Design review of a nanobody against adenosine 5'-phosphosulfate reductase

The target is adenosine 5'-phosphosulfate reductase from the Bacteroidota/Chlorobiota group, or possibly one domain of it.

Target sequence: MKHQEEFSALVGDIHRQLDEFDQKGLSIVSSSSFQTQSIPLLHILAQYHKPIEVVFLDTGFLFPETHAFRKQLVRELGLHVRIERSDIPHSQQKNSEGIFYYNSDTDYCCHLNKVIPMDRVRKEFDIWISGVRADQSATRASFDPIMTADDGKIRYHPMLYWTSKMIYDYIKEYDLPKHPLHDAGYKSIGCMPCTVSWADEMNRDGRWAGQSKTECGLHTELK

Starting nanobody, numbered sequentially like the target: QVQLVESGGGLVQAGGSLRLSCAASRSTPNIADMGWYRQAPGKQRELVADIFHEDLVYYADSVKGRFTIARDNAKNTAYLQMNSLKPEDTAVYYCNAEPISSRGPDLWGQGTQVTVSS

Structure prediction before any mutation:
């Protein structure tokens, strides 16, 4: 198939870069949100001749379908997954008024449940691979495929120049599964409190009225 | 070593109920979740229900509203209450447990046959 030949070349380039890291004795970790758009990278890493550990950040607020999809992919692709969680119990993730940070301070919620656990893990490794793509934001459009962090650690973005079309073409070509909620009216799937369905977004009396996340979901998910 | 022991399968008429049990042989601190998969002849093994955190549960669409999963942490045991059973629910049901670290393989029970006659 013509698509398979083109993808095989792209995959080969990624695997050659991984070989260069390995030949230099550099240790490698990856992270994944386990969304539909993450699947090509997971599949590419699973095909590599050495296992690459994939970090799954369990915020404690993810959809049960995300957990189920992760388990499906681990089984079907043979992934090596490391689950990381915040050291701070959910019962203690409340402001002084008893309101959970996922409602009162979403940046701090992500800091506690994603940034801190991931920073702890990446310190153990030389290379951090992520599925960042240039077409996702202006900030990400300025990334390079290989970047050196402030602490001298290396970030590798093998998917940087992949488009959404390439992502879905890859999934179709290799008959890969999609996130269970992908076709259930969600355009972007993250934590339950921060994820907006298409149906709920169209309902102006929705539960997230007046929340900071409504503007991003409205601009990105209404088509 | 954690081992999973399943019980409660059998033959039941359509519309009936069964309760599956899965007991882990060691302490719960090392198990992140417990759940049930099923495999009908000629089909892939599919996730039926899983209980991840104290209150977080997953159900496959085909069983929502009919099956209920629960976990007794004191006994290291998960239960699957299966109501309104249909012939399509006929399968070998496997208990599964995922270690907290996820660095080792998942734990699997031996499977228990559930047969739903029409």
């Amino acid at each position: 198939m013509k698509h398979q030949e083109e993808f095989s070349a792209l995959v080969g380039d990624i695997h050659r870069q991984l070989d260069e890291f390995d030949q230099k004795g550099l240790s490698i970790v990856s992270s994944s949100s386990f969304q539909t758009q993450s699947i090509p990278l997971l599949h590419i890493l699973a095909q590599y001749h050495k296992p690459i550990e994939v970090v799954f950040l369990d915020t404690g607020f993810l959809f049960p379908e995300t957990h189920a999809f992760r388990k499906q992919l681990v089984r079907e692709l043979g992934l090596h997954v490391r689950i990381e969680r915040s050291d701070i119990p959910h019962s203690q993730q409340k402001n002084s008024e008893g309101i959970f940070y996922y409602n009162s301070d979403t940046d701090y919620c992500c800091h506690l449940n994603k940034v801190i656990p991931m920073d702890r893990v990446r310190k153990e490794f030389d290379i951090w691979i992520s599925g960042v793509r240039a077409d996702q934001s202006a900030t990400r459009a300025s990334f390079d495929p290989i970047m050196t962090a402030d602490d001298g650690k290396i970030r590798y973005h093998p998917m940087l120049y992949w488009t959404s079309k390439m992502i879905y073409d890859y999934i179709k070509e290799y008959d890969l599964p999609k996130h269970p909620l992908h076709d259930a009216g969600y355009k972007s799937i993250g934590c339950m409190p921060c994820t907006v369905s298409w149906a709920d977004e169209m309902n102006r009396d929705g539960r997230w009225a007046g929340q900071s996340k409504t503007e991003c979901g409205l601009h990105t998910e209404l088509k | 070593q954690v081992q999973l022991v399943e019980s409660g399968g059998g033959l039941v008429q359509a519309g009936g109920s069964l309760r599956l049990s899965c007991a882990a042989s060691r302490s719960t601190p090392n198990i992140a979740d417990m759940g049930w998969y099923r495999q009908a002849p000629g089909k892939q093994r599919e996730l039926v229900a899983d209980i991840f955190h104290e209150d977080l549960v997953y159900y496959a669409d085909s069983v929502k509203g009919r099956f209920t999963i629960a976990r007794d942490n004191a006994k290291n045991t998960a239960y699957l209450q299966m109501n309104s059973l249909k012939p399509e629910d006929t399968a070998v049901y496997y208990c599964n447990a995922e270690p907290i670290s996820s660095r080792g393989p998942d734990l699997w029970g031996q499977g228990t046959q559930v047969t739903v006659s029409s």

All structures and binding outcomes here are computed predictions, and none has been checked by experiment.

The first mutant, G104N in the binder's CDR3, ranks about the same as the starting design. Neither glycine nor asparagine keeps a stable contact with the target, so the added amide has no evident partner. Elsewhere, binder L47 leaves target A68, and binder R103 moves away from the similarly charged target R82. The starting design remains the current lead.

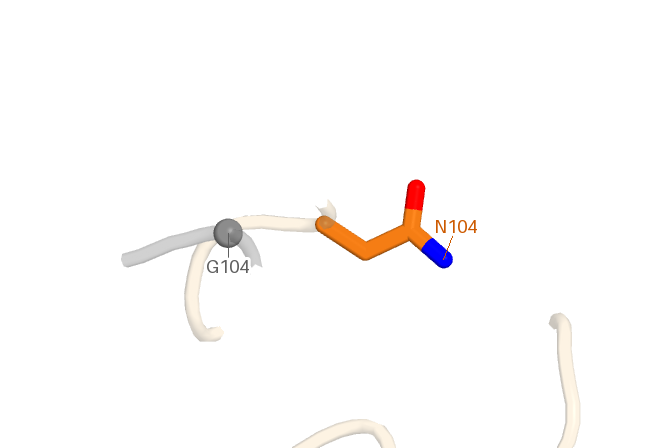
G104N is shown with no target residue near enough to draw, in the close-up colours of gray for the old side chain, orange for the new and blue for the target. Only one of the repeated predictions is pictured each time, with dashes for its possible hydrogen bonds; the text goes by what most predictions agree on, which may be fewer bonds.

D106T, also in CDR3, is a better predicted binder than the current lead. The aspartate has no lasting target contact, and the threonine only grazes target V74. More happens elsewhere: the salt bridge to target R70 passes from binder E98 to binder D33, binder Y37 and F52 settle against target K71, and binder L47 leaves target A68. Removing the charge may help through this rearrangement more than through the threonine's own contact. D106T is carried forward.

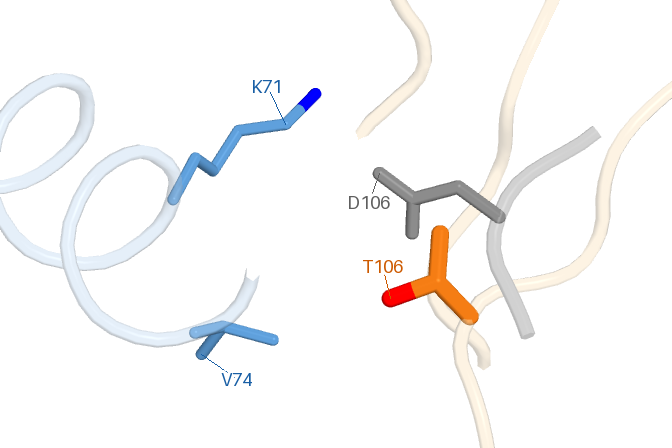
D106T is shown with target K71 and V74.

The CDR3 mutation S101G comes out ahead in the prediction. The serine hydrogen bonds to target E84 and pairs its backbone with that of target I83. Glycine keeps only the backbone bond, which suggests that a small, flexible residue suits this close approach of the chains. Binder F52 also shifts from target K71 to P64, binder E98 leaves target I83, and binder R103 no longer sits near the positive target R82. The current lead now carries D106T and S101G.

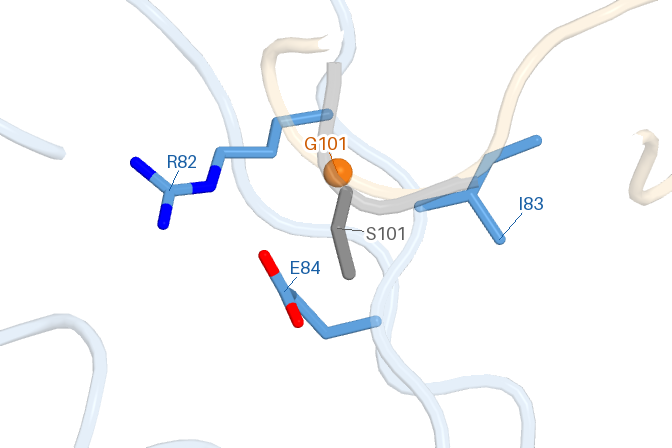
S101G is shown with target R82, I83 and E84.

In CDR1, D33T is predicted to weaken binding. The aspartate forms a salt bridge with target R70, although it also lies near the negative target D58. Threonine removes both the attraction and the repulsion, and only brushes target R70 and K71. Binder E98 picks up salt bridges to both of these residues and a contact with target I83, but this apparently does not replace an acid at position 33. D33 stays.

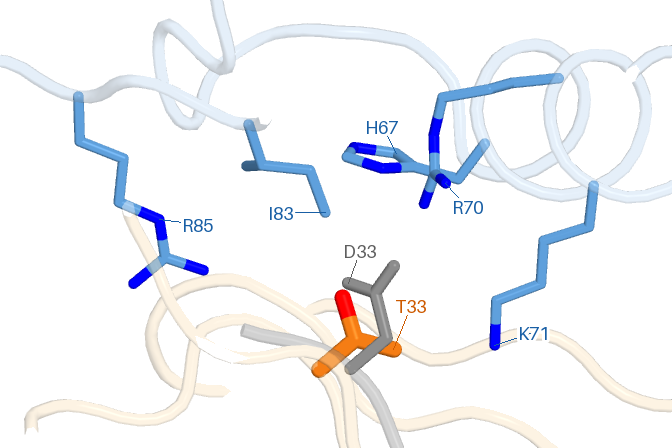
D33T is shown with target H67, R70, K71, I83 and R85.

With F52E in CDR2, predicted affinity decreases. The phenylalanine lies against target P64 and H67 and has a backbone hydrogen bond with target R85. Glutamate gains a hydrogen bond to H67 and a salt bridge to R85, but brings a negative charge close to target D58. The neighbouring binder H53 loses its hold on target D58 and G60. The new polar contacts probably cannot repay the lost ring and the disturbed neighbour, and the mutation is dropped.

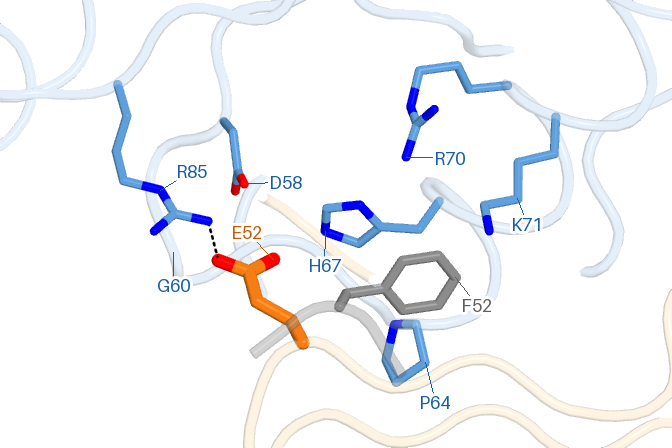
F52E is shown with target residues including D58, P64, H67 and R85.

H53W, at the next CDR2 position, ranks worse than the current lead. Histidine hydrogen bonds to target D58 while resting against target G60 and R85. Tryptophan spreads across target D58, T59, G60, R85 and H90, and binder E54 also reaches H90, but the hydrogen bond is gone. Covering more of this polar patch seems to be worth less than the histidine's specific fit, so H53 is kept.

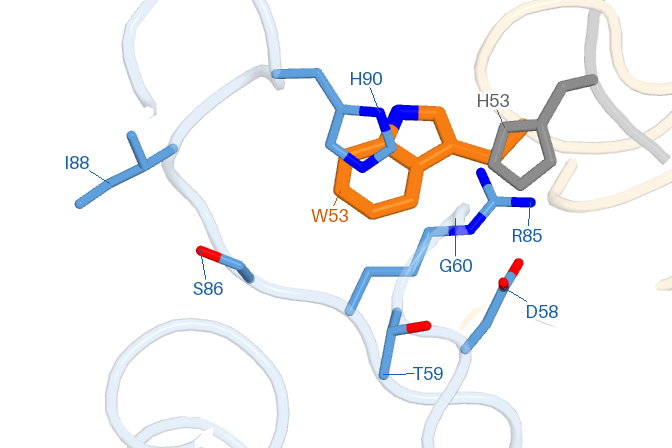
H53W is shown with target residues including D58, T59, G60, R85 and H90.

N96K, at the base of CDR3, is a far poorer predicted binder. The asparagine hydrogen bonds to target K71, whereas the new lysine finds no stable partner. The likely problem is that a group able to accept a bond from K71 gives way to a longer side chain of the same charge as K71. New contacts elsewhere, including a salt bridge from binder D33 to target R85, do not rescue the mutant. The current lead is unchanged.

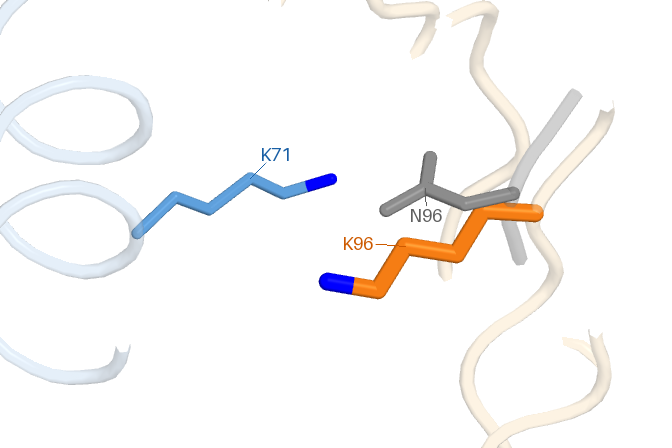
N96K is shown with target K71.

The conservative CDR2 mutation D50E comes out behind in the prediction. Both acids lie against target K71 and form a salt bridge with it, so the direct contacts do not explain the difference. Binder F52 loses contact with target P64 while binder E98 gains one with target I83, which may mean that the longer side chain nudges the interface out of position. D50 is retained.

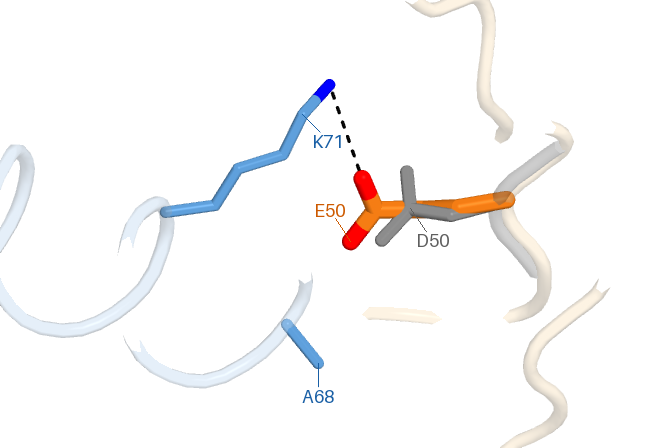
D50E is shown with target A68 and K71.

G101T in CDR3 ranks far worse. The current lead's glycine makes a backbone hydrogen bond with target I83, but the mutant cannot be placed reliably on the target, so its contacts are unknown. Since serine permits the same bond yet ranks below glycine, a reasonable inference is that room is limited and the branched threonine is harder still to accommodate. Glycine stays.

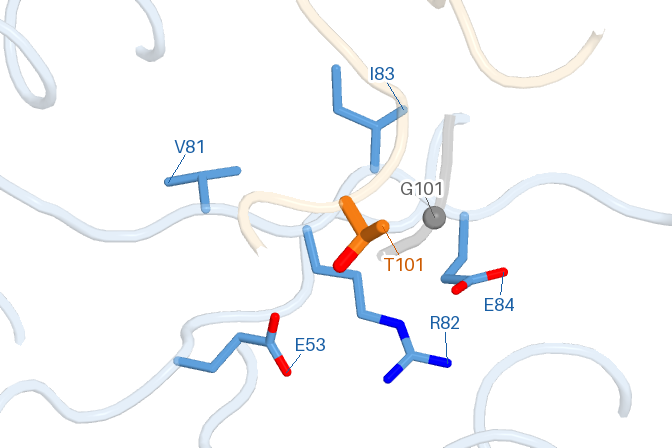
G101T is laid onto the earlier design's pose, with target E53, V81, R82, I83 and E84.

N96W, back at the base of CDR3, is predicted to weaken binding greatly. It removes the amide that hydrogen bonds to target K71, and no trustworthy bound arrangement emerges. Lysine and tryptophan are both larger than asparagine, and neither side chain can accept that bond, so size or the missing acceptor could account for both results. The current lead keeps N96.

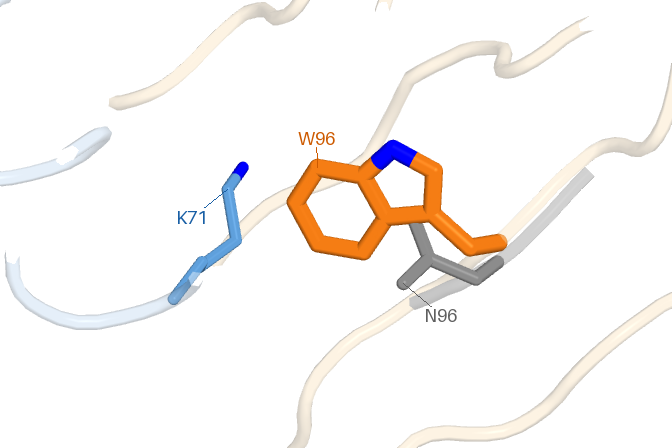
N96W is shown with target K71.

S102K in CDR3 leaves predicted affinity essentially unchanged. Serine makes only slight contact with target R82, while lysine lies along R82 and forms a salt bridge with target E124. The gain may be offset by the cost of holding a flexible, positive side chain beside an arginine, though the contacts do not settle this. The mutation is not carried forward.

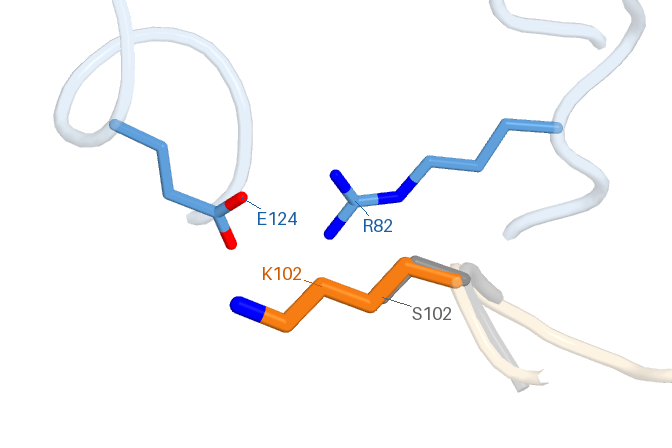
S102K is shown with target R82 and E124.

The CDR2 mutant L56Y falls far behind in the prediction. Leucine makes a nonpolar contact with target P64, on the helix that also carries H67 and K71. With tyrosine, the modelled complex is too uncertain to read contacts from. The long, rigid ring may simply not fit where leucine does, and the current lead stands.

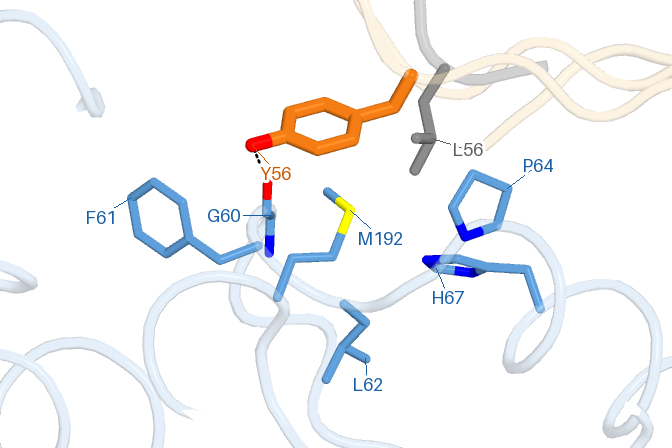
L56Y is shown with target G60, F61, L62, P64, H67 and M192.

At the same position, L56I is predicted to strengthen binding. Isoleucine rests on target P64 as leucine does, with the same size and nonpolar character but a branch nearer the backbone. Binder F52 meanwhile moves from target P64 to K71. The altered shape may let these binder residues share the helix surface more comfortably. L56I joins D106T and S101G in the current lead.

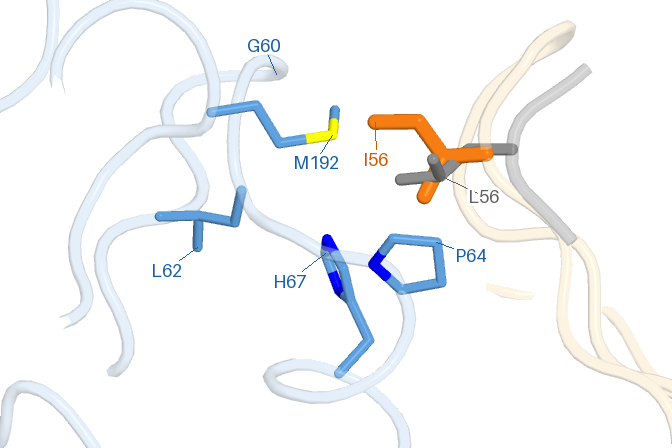
L56I is shown with target G60, L62, P64, H67 and M192.

I100Y in CDR3 is a poorer predicted binder. Isoleucine sits against target R85, and tyrosine keeps that contact while extending to target I83. However, the backbone hydrogen bond between binder F52 and target R85 disappears. The larger ring may disturb an arginine that several binder loops rely on. I100 is kept.

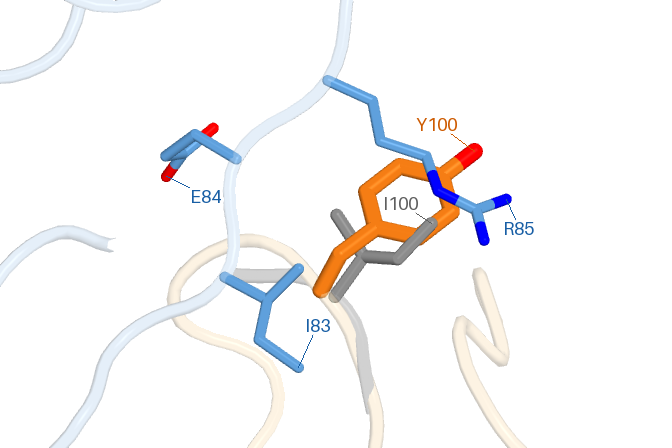
I100Y is shown with target I83, E84 and R85.

G104N, now made in the CDR3 of the current lead, ranks worse. Again neither residue has a persistent target contact, so the contacts offer no explanation. The same mutation is neutral in the starting design, and one possibility is that the loop depends more on this glycine once positions 101 and 106 have changed. G104 stays.

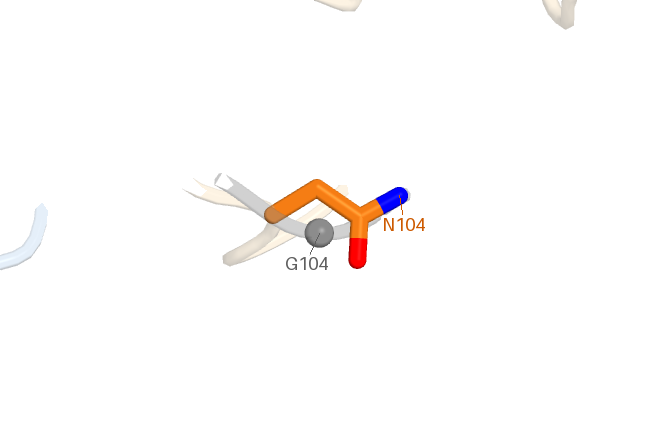
G104N is shown with no target residue close enough to draw.

With H53S in CDR2, predicted affinity decreases sharply. Serine still hydrogen bonds to target D58, but lacks the histidine's packing against target D58, G60 and R85. Binder F52 also loses its backbone hydrogen bond with R85, and new contacts from binder E54 to target G60 and H90 do not compensate. Taken with H53W, this suggests that the position needs the hydrogen bond and the ring together. The mutation is dropped.

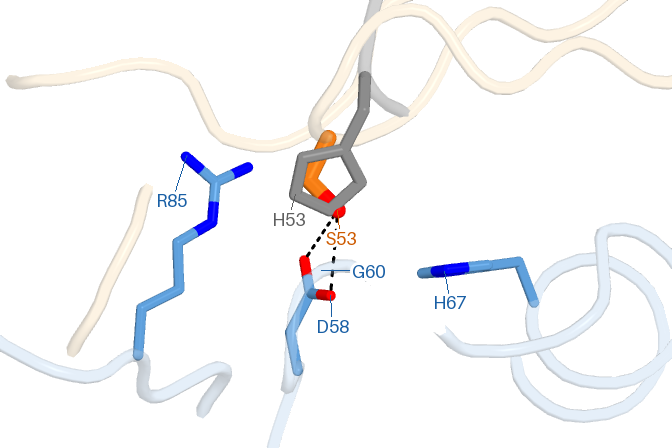
H53S is shown with target D58, G60, H67 and R85.

F52N, also in CDR2, is a far poorer predicted binder than the current lead. The phenylalanine lies against target H67 and K71 and has the backbone hydrogen bond with target R85. The asparagine mutant has no dependable placement on the target. Because a charged and a neutral polar replacement both rank lower, the loss of the aromatic surface is the likeliest shared cause. F52 is retained.

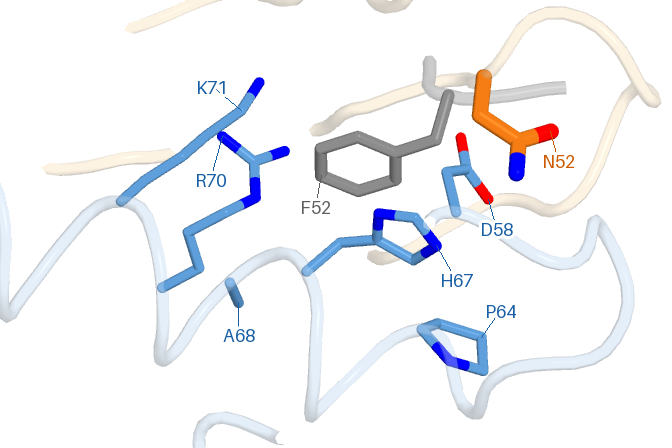
F52N is shown with target D58, P64, H67, A68, R70 and K71.

The best design overall carries L56I, S101G and D106T. It ranks far better than the starting nanobody, and its interface is predicted with moderate confidence.

Final sequence: QVQLVESGGGLVQAGGSLRLSCAASRSTPNIADMGWYRQAPGKQRELVADIFHEDIVYYADSVKGRFTIARDNAKNTAYLQMNSLKPEDTAVYYCNAEPIGSRGPTLWGQGTQVTVSS

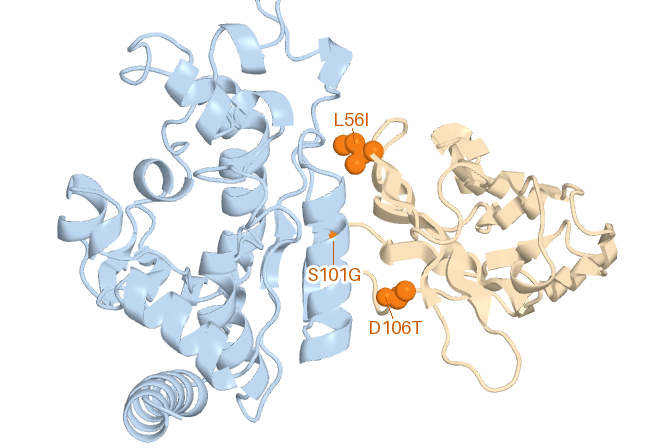
The whole final complex is shown with the target in pale blue, the binder in pale orange and the side chains that differ from the start as orange spheres.

Along the target helix from P64 to K71, the predictions favor close packing backed by acidic residues. On the binder, that means an aromatic F52 against target H67 and K71, a compact aliphatic I56 on target P64, and aspartates at 33 and 50 paired with target R70 and K71 respectively. Binder Y58 covers target P64, E65 and A68, though no mutant tests it. A small amide is also favored at binder position 96, even though its earlier hydrogen bond to target K71 is not among the final contacts.

Around target D58, I83 and R85, the predictions favor a precise fit. Binder H53 supplies both a hydrogen bond and ring packing, I100 rests on target R85, and G101 pairs with the backbone of target I83. Further along the binder's CDR3, position 102 tolerates lysine without benefit, glycine is preferred to asparagine at 104 in the final design, and threonine is preferred to aspartate at 106.

The changes to avoid in the binder, on these predictions, are polar replacements for F52, a much larger or smaller residue at 53, tyrosine at 56 or 100, a bulky or positive residue at 96, a branched side chain at 101, loss of the acid at 33 and a longer acid at 50. Extra contacts alone are a poor guide on this target, where several mutants add them and still rank no better.